How can a binder cover exposed hydrophobic side chains while also satisfying the charged groups and backbone around them? This site on a DUF1330 domain-containing protein poses that problem, with a partly nonpolar helix lying beside a strand and glutamates on both. The binder is a nanobody. All structures and binding effects here are computed, and only experiments could confirm them.

Target sequence: MTAKIPEEGIEKFNEYESHVLPLLHEHGAKMERRLQSPDRLIEIHIIWFPSSQSFENYCTDPRRNEHIYLLVESGAEIELRVMKDLK

Starting nanobody: QVQLVESGGGLVQAGGSLRLSCAASGYTDSITWYGWFRQAPGKEREGVAAMFVKNGETLYADSVKGRFTISRDKGKNTVYLQMDSLKPEDTATYYCAAITMDGTYILRAHWGQGTQVTVSS

Predicted complex (target, then binder):
């Protein structure tokens, strides 16, 4: 996952993440890397999921729905890439 | 591109009703979520009502539950906000927003220009 976040939206984006990232472990996922650019306007997450079904279950988890207002207000643009682990 | 155009704002007396419309145009098949936000003078913009396109699930801010209803016309790509039992504190600029997801690659928010709602006592 790559997020591009306007400066004025950083606090809203951080609040959003505080609610949704803890749900990862309930889906068997692991945050392998969480990276931030020096200006805090870009975050990169490398997240492992045990299956494509686990990823879909996290994405559709109803507990995330309550917080989507924060994501929208942050103005963040989210890019998702499904990747193959090359060892 | 997705474009959102709000309409239906205006001046209304307390206790009255108003229906806002949000017409979506462009690449609307990628829209996964609609929301209404409002911003009163001197306050932060806040979420009011939302709908998930896939399952039709709705969410409301506590301040509007039981008074406001979000709905959607699939044939017109139009989302509505029915506002009943209006109060002076509902006075704000109301914004329509949508989230697009193009395949599994890019999640992006889109905003309308806003429509003014004024509730007089």
């Amino acid at each position: 996952m790559t997020a591009k976040i306007p400066e004025e939206g950083i606090e809203k984006f951080n609040e959003y993440e505080s609610h949704v990232l803890p749900l990862l472990h309930e889906h068997g996922a692991k945050m392998e890397r969480r990276l931030q650019s020096p200006d805090r306007l870009i975050e990169i997450h490398i997240i492992w999921f045990p299956s494509s079904q686990s990823f879909e279950n996290y994405c559709t988890d109803p507990r995330r729905n309550e917080h989507i207002y924060l994501l929208v207000e942050s103005g963040a643009e989210i890019e998702l890439r499904v990747m193959k682990d090359l060892k | 591109q997705v474009q959102l155009v709000e309409s239906g704002g205006g001046l209304v007396q307390a206790g009255g009703s108003l229906r806002l419309s949000c017409a979506a145009s462009g690449y609307t098949d990628s829209i996964t979520w609609y929301g209404w936000f409002r911003q009163a003078p001197g306050k932060e913009r806040e979420g009011v009502a939302a709908m998930f396109v896939k399952n039709g699930e709705t969410l409301y801010a506590d301040s509007v539950k039981g008074r406001f209803t979000i709905s959607r016309d699939k044939g017109k790509n139009t989302v509505y906000l029915q506002m009943d039992s209006l109060k002076p504190e509902d006075t704000a600029t109301y914004y329509c927003a949508a989230i697009t997801m193009d395949g599994t690659y890019i999640l992006r928010a889109h905003w309308g220009q806003g429509t003014q709602v004024t509730v007089s006592s």

Numbering is sequential along each chain and follows no antibody scheme. At the start, binder Trp33, Phe37, Ile99 and Trp111 gather around Val72 on the target helix, while the CDR3 loop makes backbone hydrogen bonds to Ile78 and Leu80 on the target strand. Binder Glu44, Arg45 and Arg108 form salt bridges with target Lys12, Glu73 and Glu77, respectively.

## Round 1: Thr104Ser and Tyr105Asn

In CDR3, Thr104 grazes target Leu80, and Tyr105 shares a backbone hydrogen bond with it. What do the smaller side chains of Thr104Ser and Tyr105Asn do?

Result: The variant is predicted to bind better and becomes the best design so far. Ser104 brushes target Glu79, and Asn105 keeps the backbone bond. The aromatic ring seems dispensable, though neither change can be credited alone.

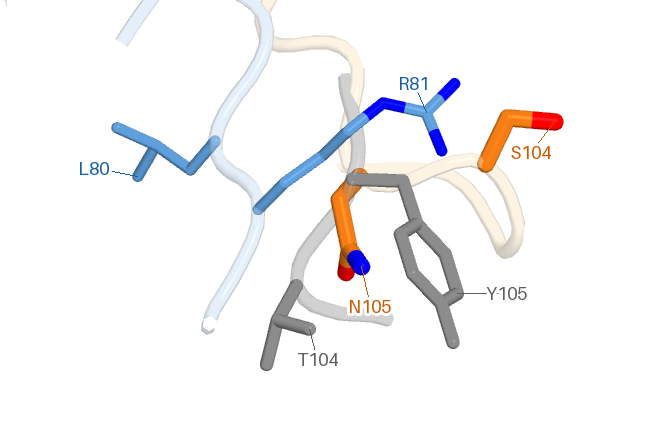
Tyr105Asn and Thr104Ser near target Leu80 and Arg81, with old side chains gray, new ones orange and target residues blue. The close-ups each come from a single predicted structure, whose polar contacts are dashed; the text counts only contacts that most of the models share.

## Round 2: Asn105Asp and Leu107Asp

Binder Asn105 bonds to the backbone of target Leu80, while Leu107 both hydrogen-bonds to and rests against target Ile78. How do Asn105Asp and Leu107Asp fare?

Result: Predicted binding is much weaker, and no reliable bound arrangement emerges. Two new negative charges may be poorly suited to a strand carrying Glu77 and Glu79.

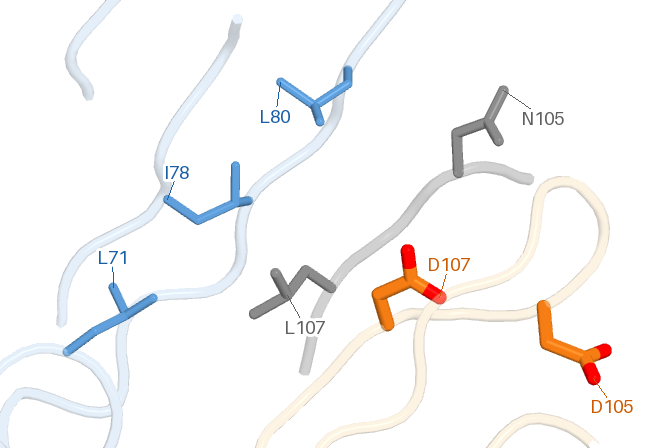
Leu107Asp and Asn105Asp, overlaid on the earlier pose, with target Leu71, Ile78 and Leu80.

## Round 3: Ala50Met and Asn105Met

Ala50 in CDR2 lies against target Tyr69 and hydrogen-bonds to it through the backbone; binder Asn105 pairs with target Leu80. What follows from Ala50Met and Asn105Met?

Result: Predicted affinity decreases. Met105 keeps the backbone bond and adds packing against Leu80, but Met50 touches target Ile68 instead of Tyr69, and binder Trp33 also loses Tyr69. Extra bulk at position 50 may disturb the fit around that tyrosine.

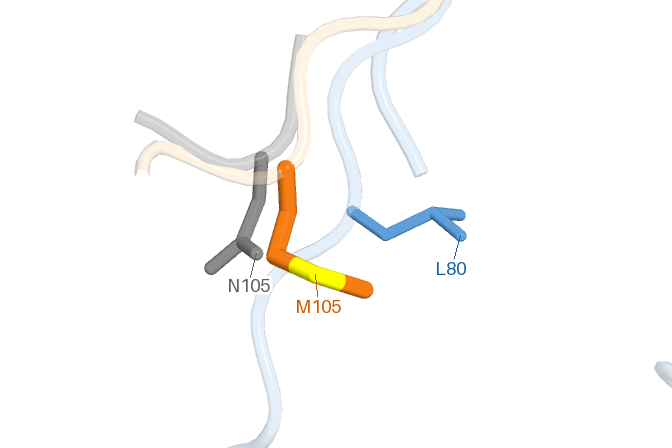
Asn105Met beside target Leu80.

## Round 4: Ile99Trp

Ile99 in CDR3 sits against Ile68 and Val72 of the target helix. What happens when Ile99Trp puts a large aromatic group there?

Result: The change is predicted to weaken binding greatly. The nanobody cannot be placed with confidence, perhaps because the rigid indole is too large for this space.

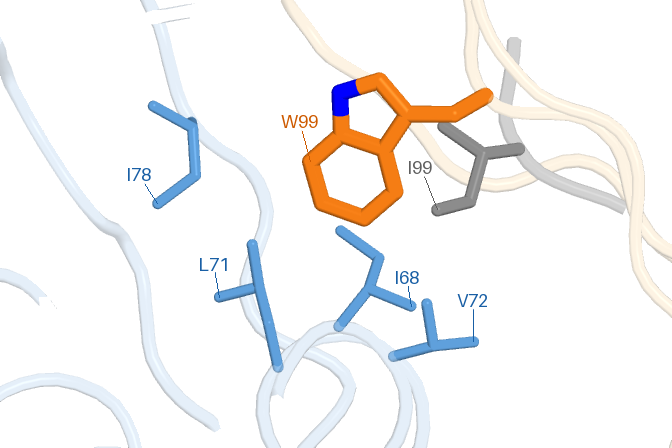
Ile99Trp with target Ile68, Leu71, Val72 and Ile78.

## Round 5: Asn105Gly and Leu107Arg

Binder Asn105 and Leu107 hold the target strand at Leu80 and Ile78. How does it receive Asn105Gly and Leu107Arg?

Result: This design is predicted to bind far worse, and its position is uncertain. Glycine may loosen the loop, while arginine brings a charge to a formerly nonpolar contact.

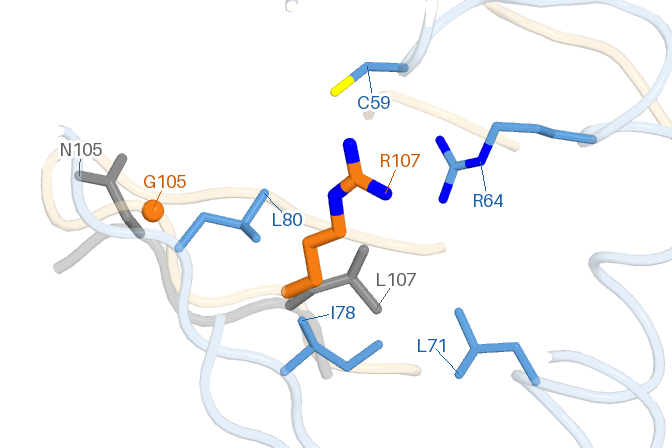
Leu107Arg and Asn105Gly with target Cys59, Arg64, Leu71, Ile78 and Leu80.

## Round 6: Glu57Tyr and Ala97Leu

Glu57 in CDR2 hydrogen-bonds to target Asn65, and Ala97 in CDR3 just reaches target Val72. What comes of enlarging both through Glu57Tyr and Ala97Leu?

Result: Predicted affinity decreases sharply, with no dependable model of the complex. A lost hydrogen bond or crowding near Val72 could be responsible.

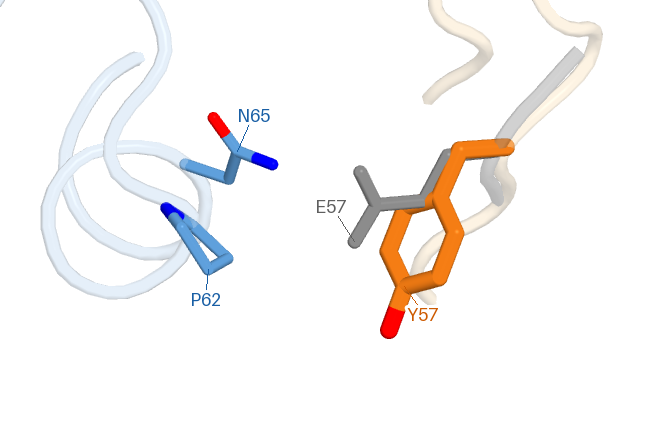
Glu57Tyr, overlaid on the earlier pose, with target Pro62 and Asn65.

## Round 7: Ile99Asn and Leu107Ile

Binder Ile99 covers target Ile68 and Val72, and binder Leu107 meets target Ile78. What is the effect of polar Ile99Asn combined with the isomer swap Leu107Ile?

Result: The pair is predicted to be strongly deleterious and leaves the binding mode unresolved. Asparagine probably suits the nonpolar helix face poorly, though isoleucine's branching near the backbone may also matter.

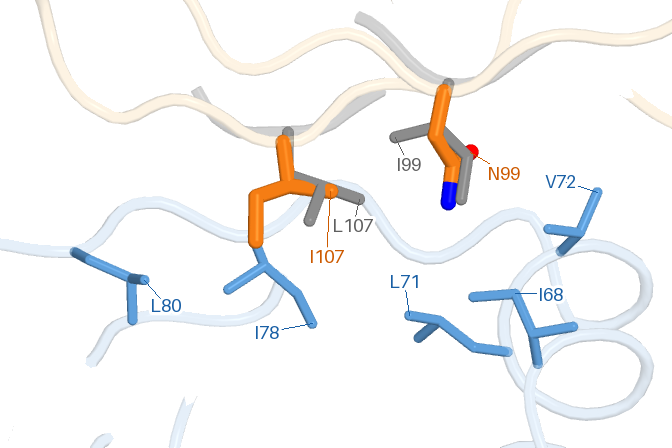
Leu107Ile and Ile99Asn with target Ile68, Leu71, Val72, Ile78 and Leu80.

## Round 8: Phe52Asn and Ile106Asn

Phe52 in CDR2 leans on target Asn65 and Ile68, and Ile106 in CDR3 on target Glu79. How do the small amides of Phe52Asn and Ile106Asn compare?

Result: Predicted binding is far weaker, and no trustworthy placement is found. Removing nonpolar surface from both the helix and strand contacts is a plausible cause.

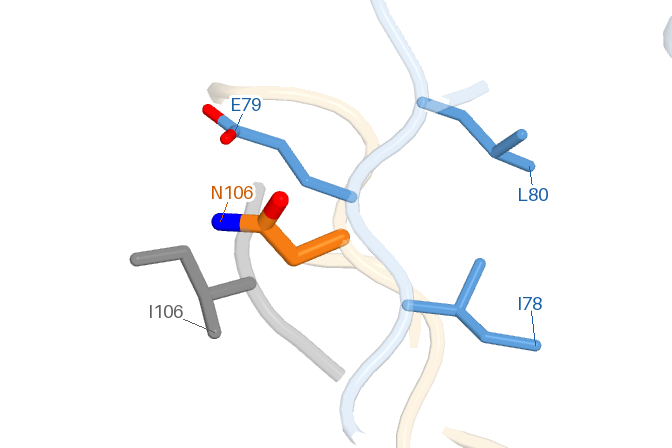
Ile106Asn with target Ile78, Glu79 and Leu80.

## Round 9: Leu59Met and Ile106Leu

Leu59 in CDR2 touches target Asn65, while binder Ile106 touches target Glu79. What happens with Leu59Met and Ile106Leu, which keep both positions hydrophobic?

Result: Together they are predicted to weaken binding greatly. The bound geometry is uncertain, so contacts cannot explain why such mild changes cost so much.

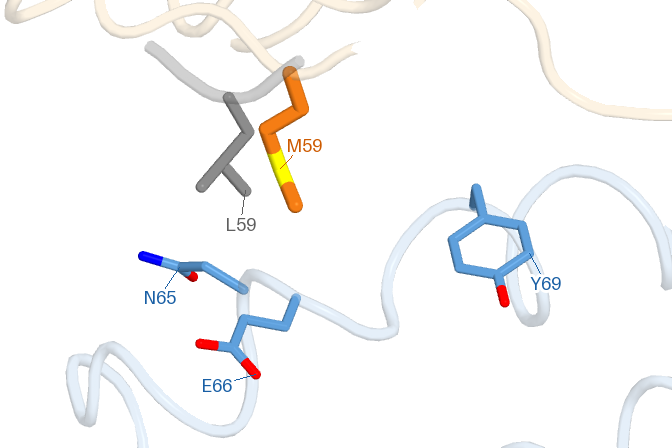
Leu59Met with target Asn65, Glu66 and Tyr69.

## Round 10: Ala50Ile and Asn105Gln

Binder Ala50 nestles against target Tyr69, and binder Asn105 bonds to the backbone of target Leu80. What do the larger side chains of Ala50Ile and Asn105Gln bring?

Result: The variant is predicted to bind much worse and has no well-defined pose. As in round 3, crowding at position 50 is a reasonable suspicion, but both rounds also alter position 105.

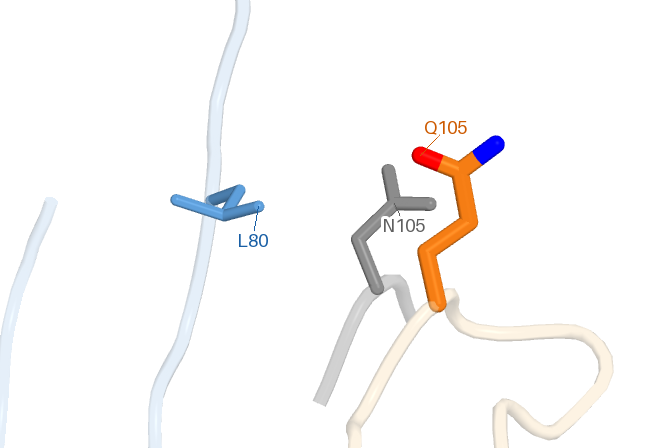
Asn105Gln, overlaid on the earlier pose, beside target Leu80.

## Round 11: Glu57Arg and Arg108Glu

Binder Glu57 hydrogen-bonds to target Asn65, and Arg108 in CDR3 forms a salt bridge with target Glu77. What if Glu57Arg and Arg108Glu reverse both charges?

Result: Predicted affinity decreases steeply, without a credible docked structure. Repulsion between Glu108 and target Glu77 may contribute, alongside any effect at position 57.

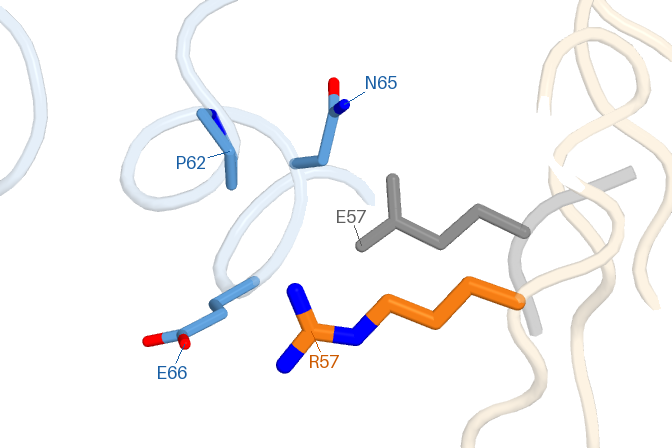
Glu57Arg with target Pro62, Asn65 and Glu66.

## Round 12: Ala97Val and Asn105Phe

Binder Ala97 skims target Val72, and binder Asn105 pairs with target Leu80. How does the added hydrophobic surface of Ala97Val and Asn105Phe affect the design?

Result: Predicted binding is weaker. Val97 still only skims Val72, while Phe105 keeps the backbone bond and adds packing against Leu80. Framework Arg45 and Trp111 lose their contacts with target Glu73, including the salt bridge, which may outweigh the local gain.

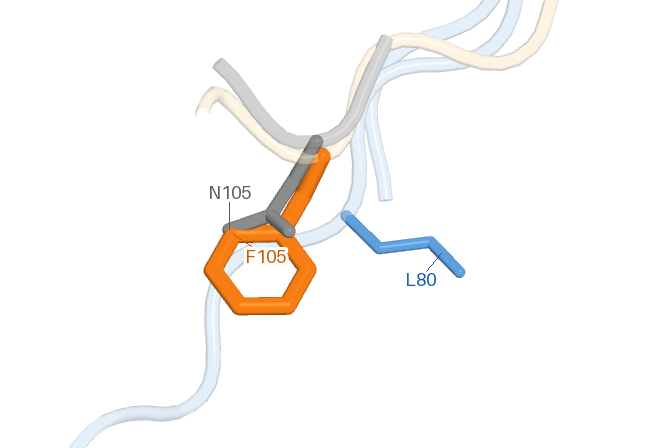
Asn105Phe beside target Leu80.

## Round 13: Ala109Pro

Ala109 in CDR3 rests on target Val72. What does Ala109Pro do by closing a ring onto the backbone?

Result: The change is predicted to strengthen binding and joins Ser104 and Asn105 in the best design so far. Pro109 touches both Val72 and target Gly75, in the loop following the helix. The ring may fill that corner and steady CDR3.

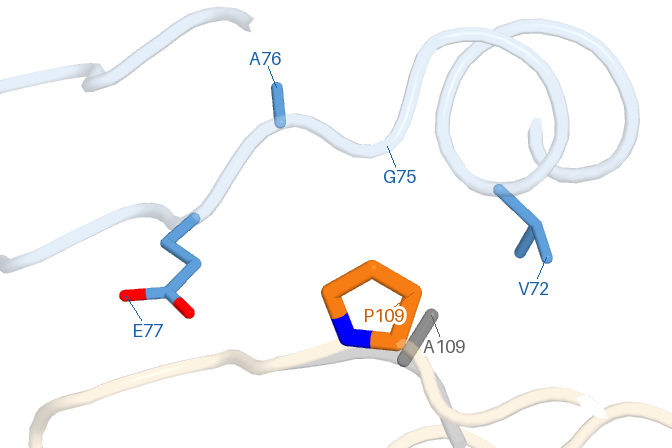
Ala109Pro with target Val72, Gly75, Ala76 and Glu77.

## Round 14: Ile106Lys and Arg108Asn

Binder Ile106 lies against target Glu79, and binder Arg108 pairs its charge with target Glu77. What if Ile106Lys and Arg108Asn move the positive charge along the loop?

Result: This is predicted to be highly deleterious, and the nanobody's placement becomes unreliable. Any attraction between lysine and Glu79 apparently fails to replace the original packing and salt bridge.

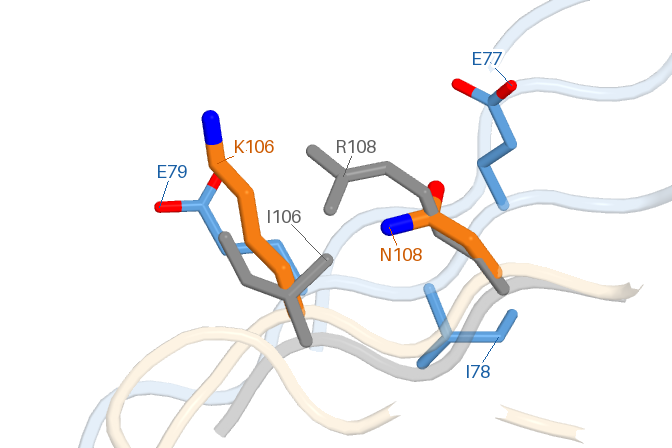
Ile106Lys and Arg108Asn with target Glu77, Ile78 and Glu79.

## Round 15: Ile99Thr

In the best design so far, Ile99 contacts target Val72. How does Ile99Thr, similarly branched but smaller and more polar, perform?

Result: Predicted affinity decreases greatly. Thr99 hardly reaches Val72, binder Ala50 loses its packing and hydrogen bond with target Tyr69, and binder Leu59 leaves target Asn65. Nonpolar bulk at position 99 seems to help seat CDR2 as well.

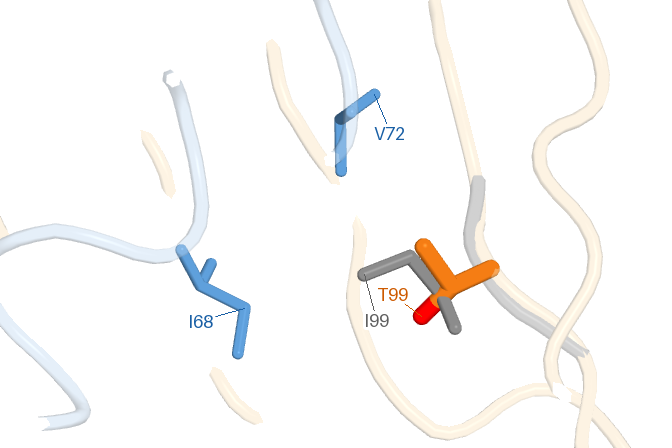
Ile99Thr with target Ile68 and Val72.

## Round 16: Leu59Thr

Binder Leu59 lies against target Asn65. What does Leu59Thr do by offering this polar neighbor a hydroxyl group?

Result: The design is predicted to bind far worse. Thr59 makes no consistent contact with the target, suggesting that leucine's reach and shape matter more than matching polarity.

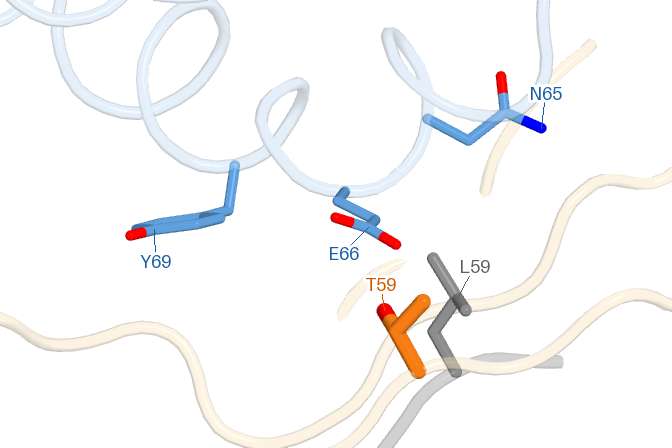
Leu59Thr with target Asn65, Glu66 and Tyr69.

## Round 17: Ile99Leu and Ile106Leu

Binder Ile99 and Ile106 touch target Val72 and Glu79, respectively. What happens when Ile99Leu and Ile106Leu shift their branch points without altering their size?

Result: Predicted affinity increases, and both changes enter the best design so far. The leucines keep the same partners, while binder Arg108 loses its salt bridge with target Glu77, so the contacts do not explain the gain. Because Ile106Leu is accommodated here, Leu59Met becomes the likelier cause of the loss in round 9, although the backgrounds differ.

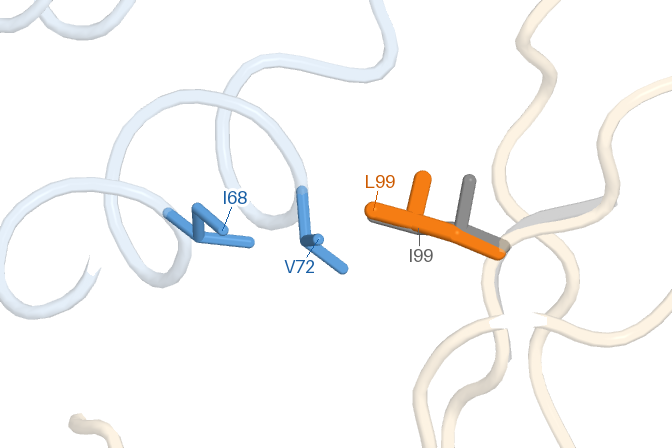
Ile99Leu with target Ile68 and Val72.

## Round 18: Leu59Ile and Ala97Gly

Binder Leu59 touches target Asn65 and now also makes a backbone hydrogen bond to target Tyr69; binder Ala97 grazes target Val72. How do Leu59Ile and Ala97Gly fare?

Result: Predicted binding is much weaker. Ile59 only brushes target Asn65 and Glu66, and Gly97 has no lasting contact. Binder Phe37 gains target Glu73, and Pro109 gains target Ala76 and Glu77, but binder Arg45 loses Glu73 and Ala49 loses its bond to Tyr69. The pattern suggests a shift into a less favorable fit.

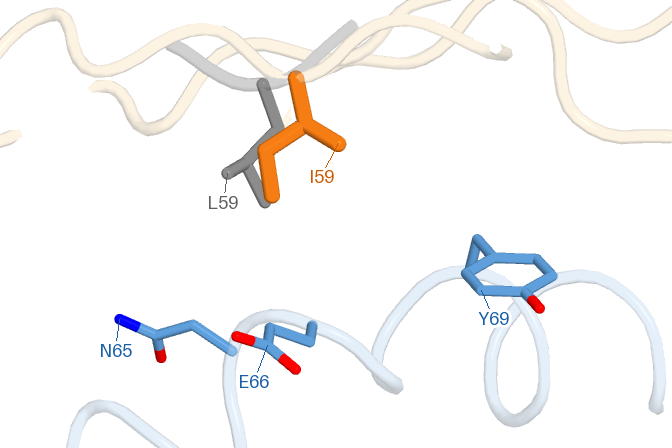
Leu59Ile with target Asn65, Glu66 and Tyr69.

## Round 19: Trp33Leu and Ala50Lys

Trp33 in CDR1 spans target Ile68, Tyr69 and Val72, and binder Ala50 also meets Tyr69. What is the effect of Trp33Leu with Ala50Lys?

Result: The pair is predicted to weaken binding severely, and no convincing complex emerges. Leucine probably covers less of the helix, while lysine may force length and charge into a tight space.

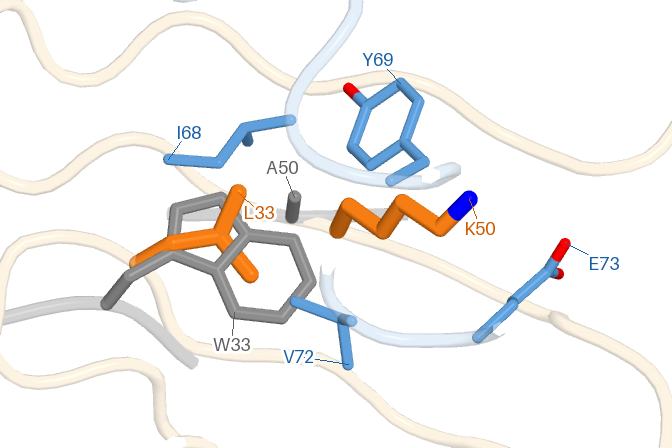
Trp33Leu and Ala50Lys with target Ile68, Tyr69, Val72 and Glu73.

## The design and the site

The best design overall comes from round 17 and is predicted to bind far better than the start, with a confidently modelled interface. It carries Ile99Leu, Thr104Ser, Tyr105Asn, Ile106Leu and Ala109Pro, all in CDR3.

Final nanobody: QVQLVESGGGLVQAGGSLRLSCAASGYTDSITWYGWFRQAPGKEREGVAAMFVKNGETLYADSVKGRFTISRDKGKNTVYLQMDSLKPEDTATYYCAALTMDGSNLLRPHWGQGTQVTVSS

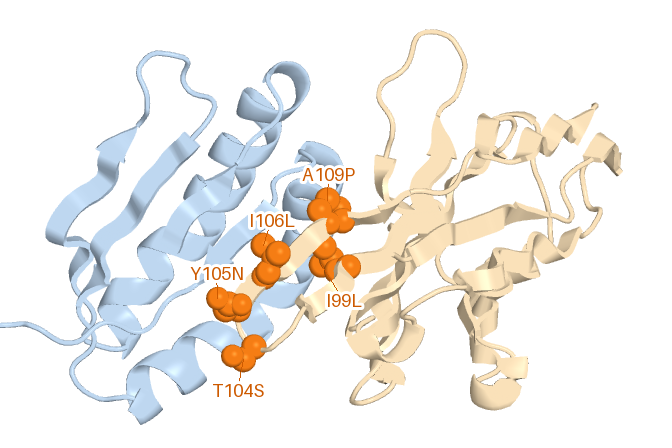
The whole final complex, with the target pale blue, the binder pale orange and side chains that differ from the start as orange spheres.

Against the target helix, the predictions favor a closely fitted hydrophobic surface. Binder Trp33, Phe37, Phe52 and Trp111 together cover target Ile68, Tyr69 and Val72, though none is varied alone. Position 99 does best with a medium aliphatic side chain, leucine or isoleucine. Leucine is preferred at 59, against target Asn65, and paired changes suggest keeping alanine at 50 and 97. Framework Glu44 and Arg45 supply salt bridges to target Lys12 and Glu73.

Along the target strand, the predictions favor backbone hydrogen bonds from binder Asn105 and Leu107 to Leu80 and Ile78, an aliphatic residue at 106, and proline at 109 beside target Gly75. Binder Arg108 remains against target Glu77, although its salt bridge appears dispensable.

The clearest changes to avoid are tryptophan or threonine at 99 and threonine at 59. Paired changes also argue against charge at 107, polar replacements at 52 and 106, and added bulk that gains a local contact while loosening the hold on target Tyr69 or Glu73.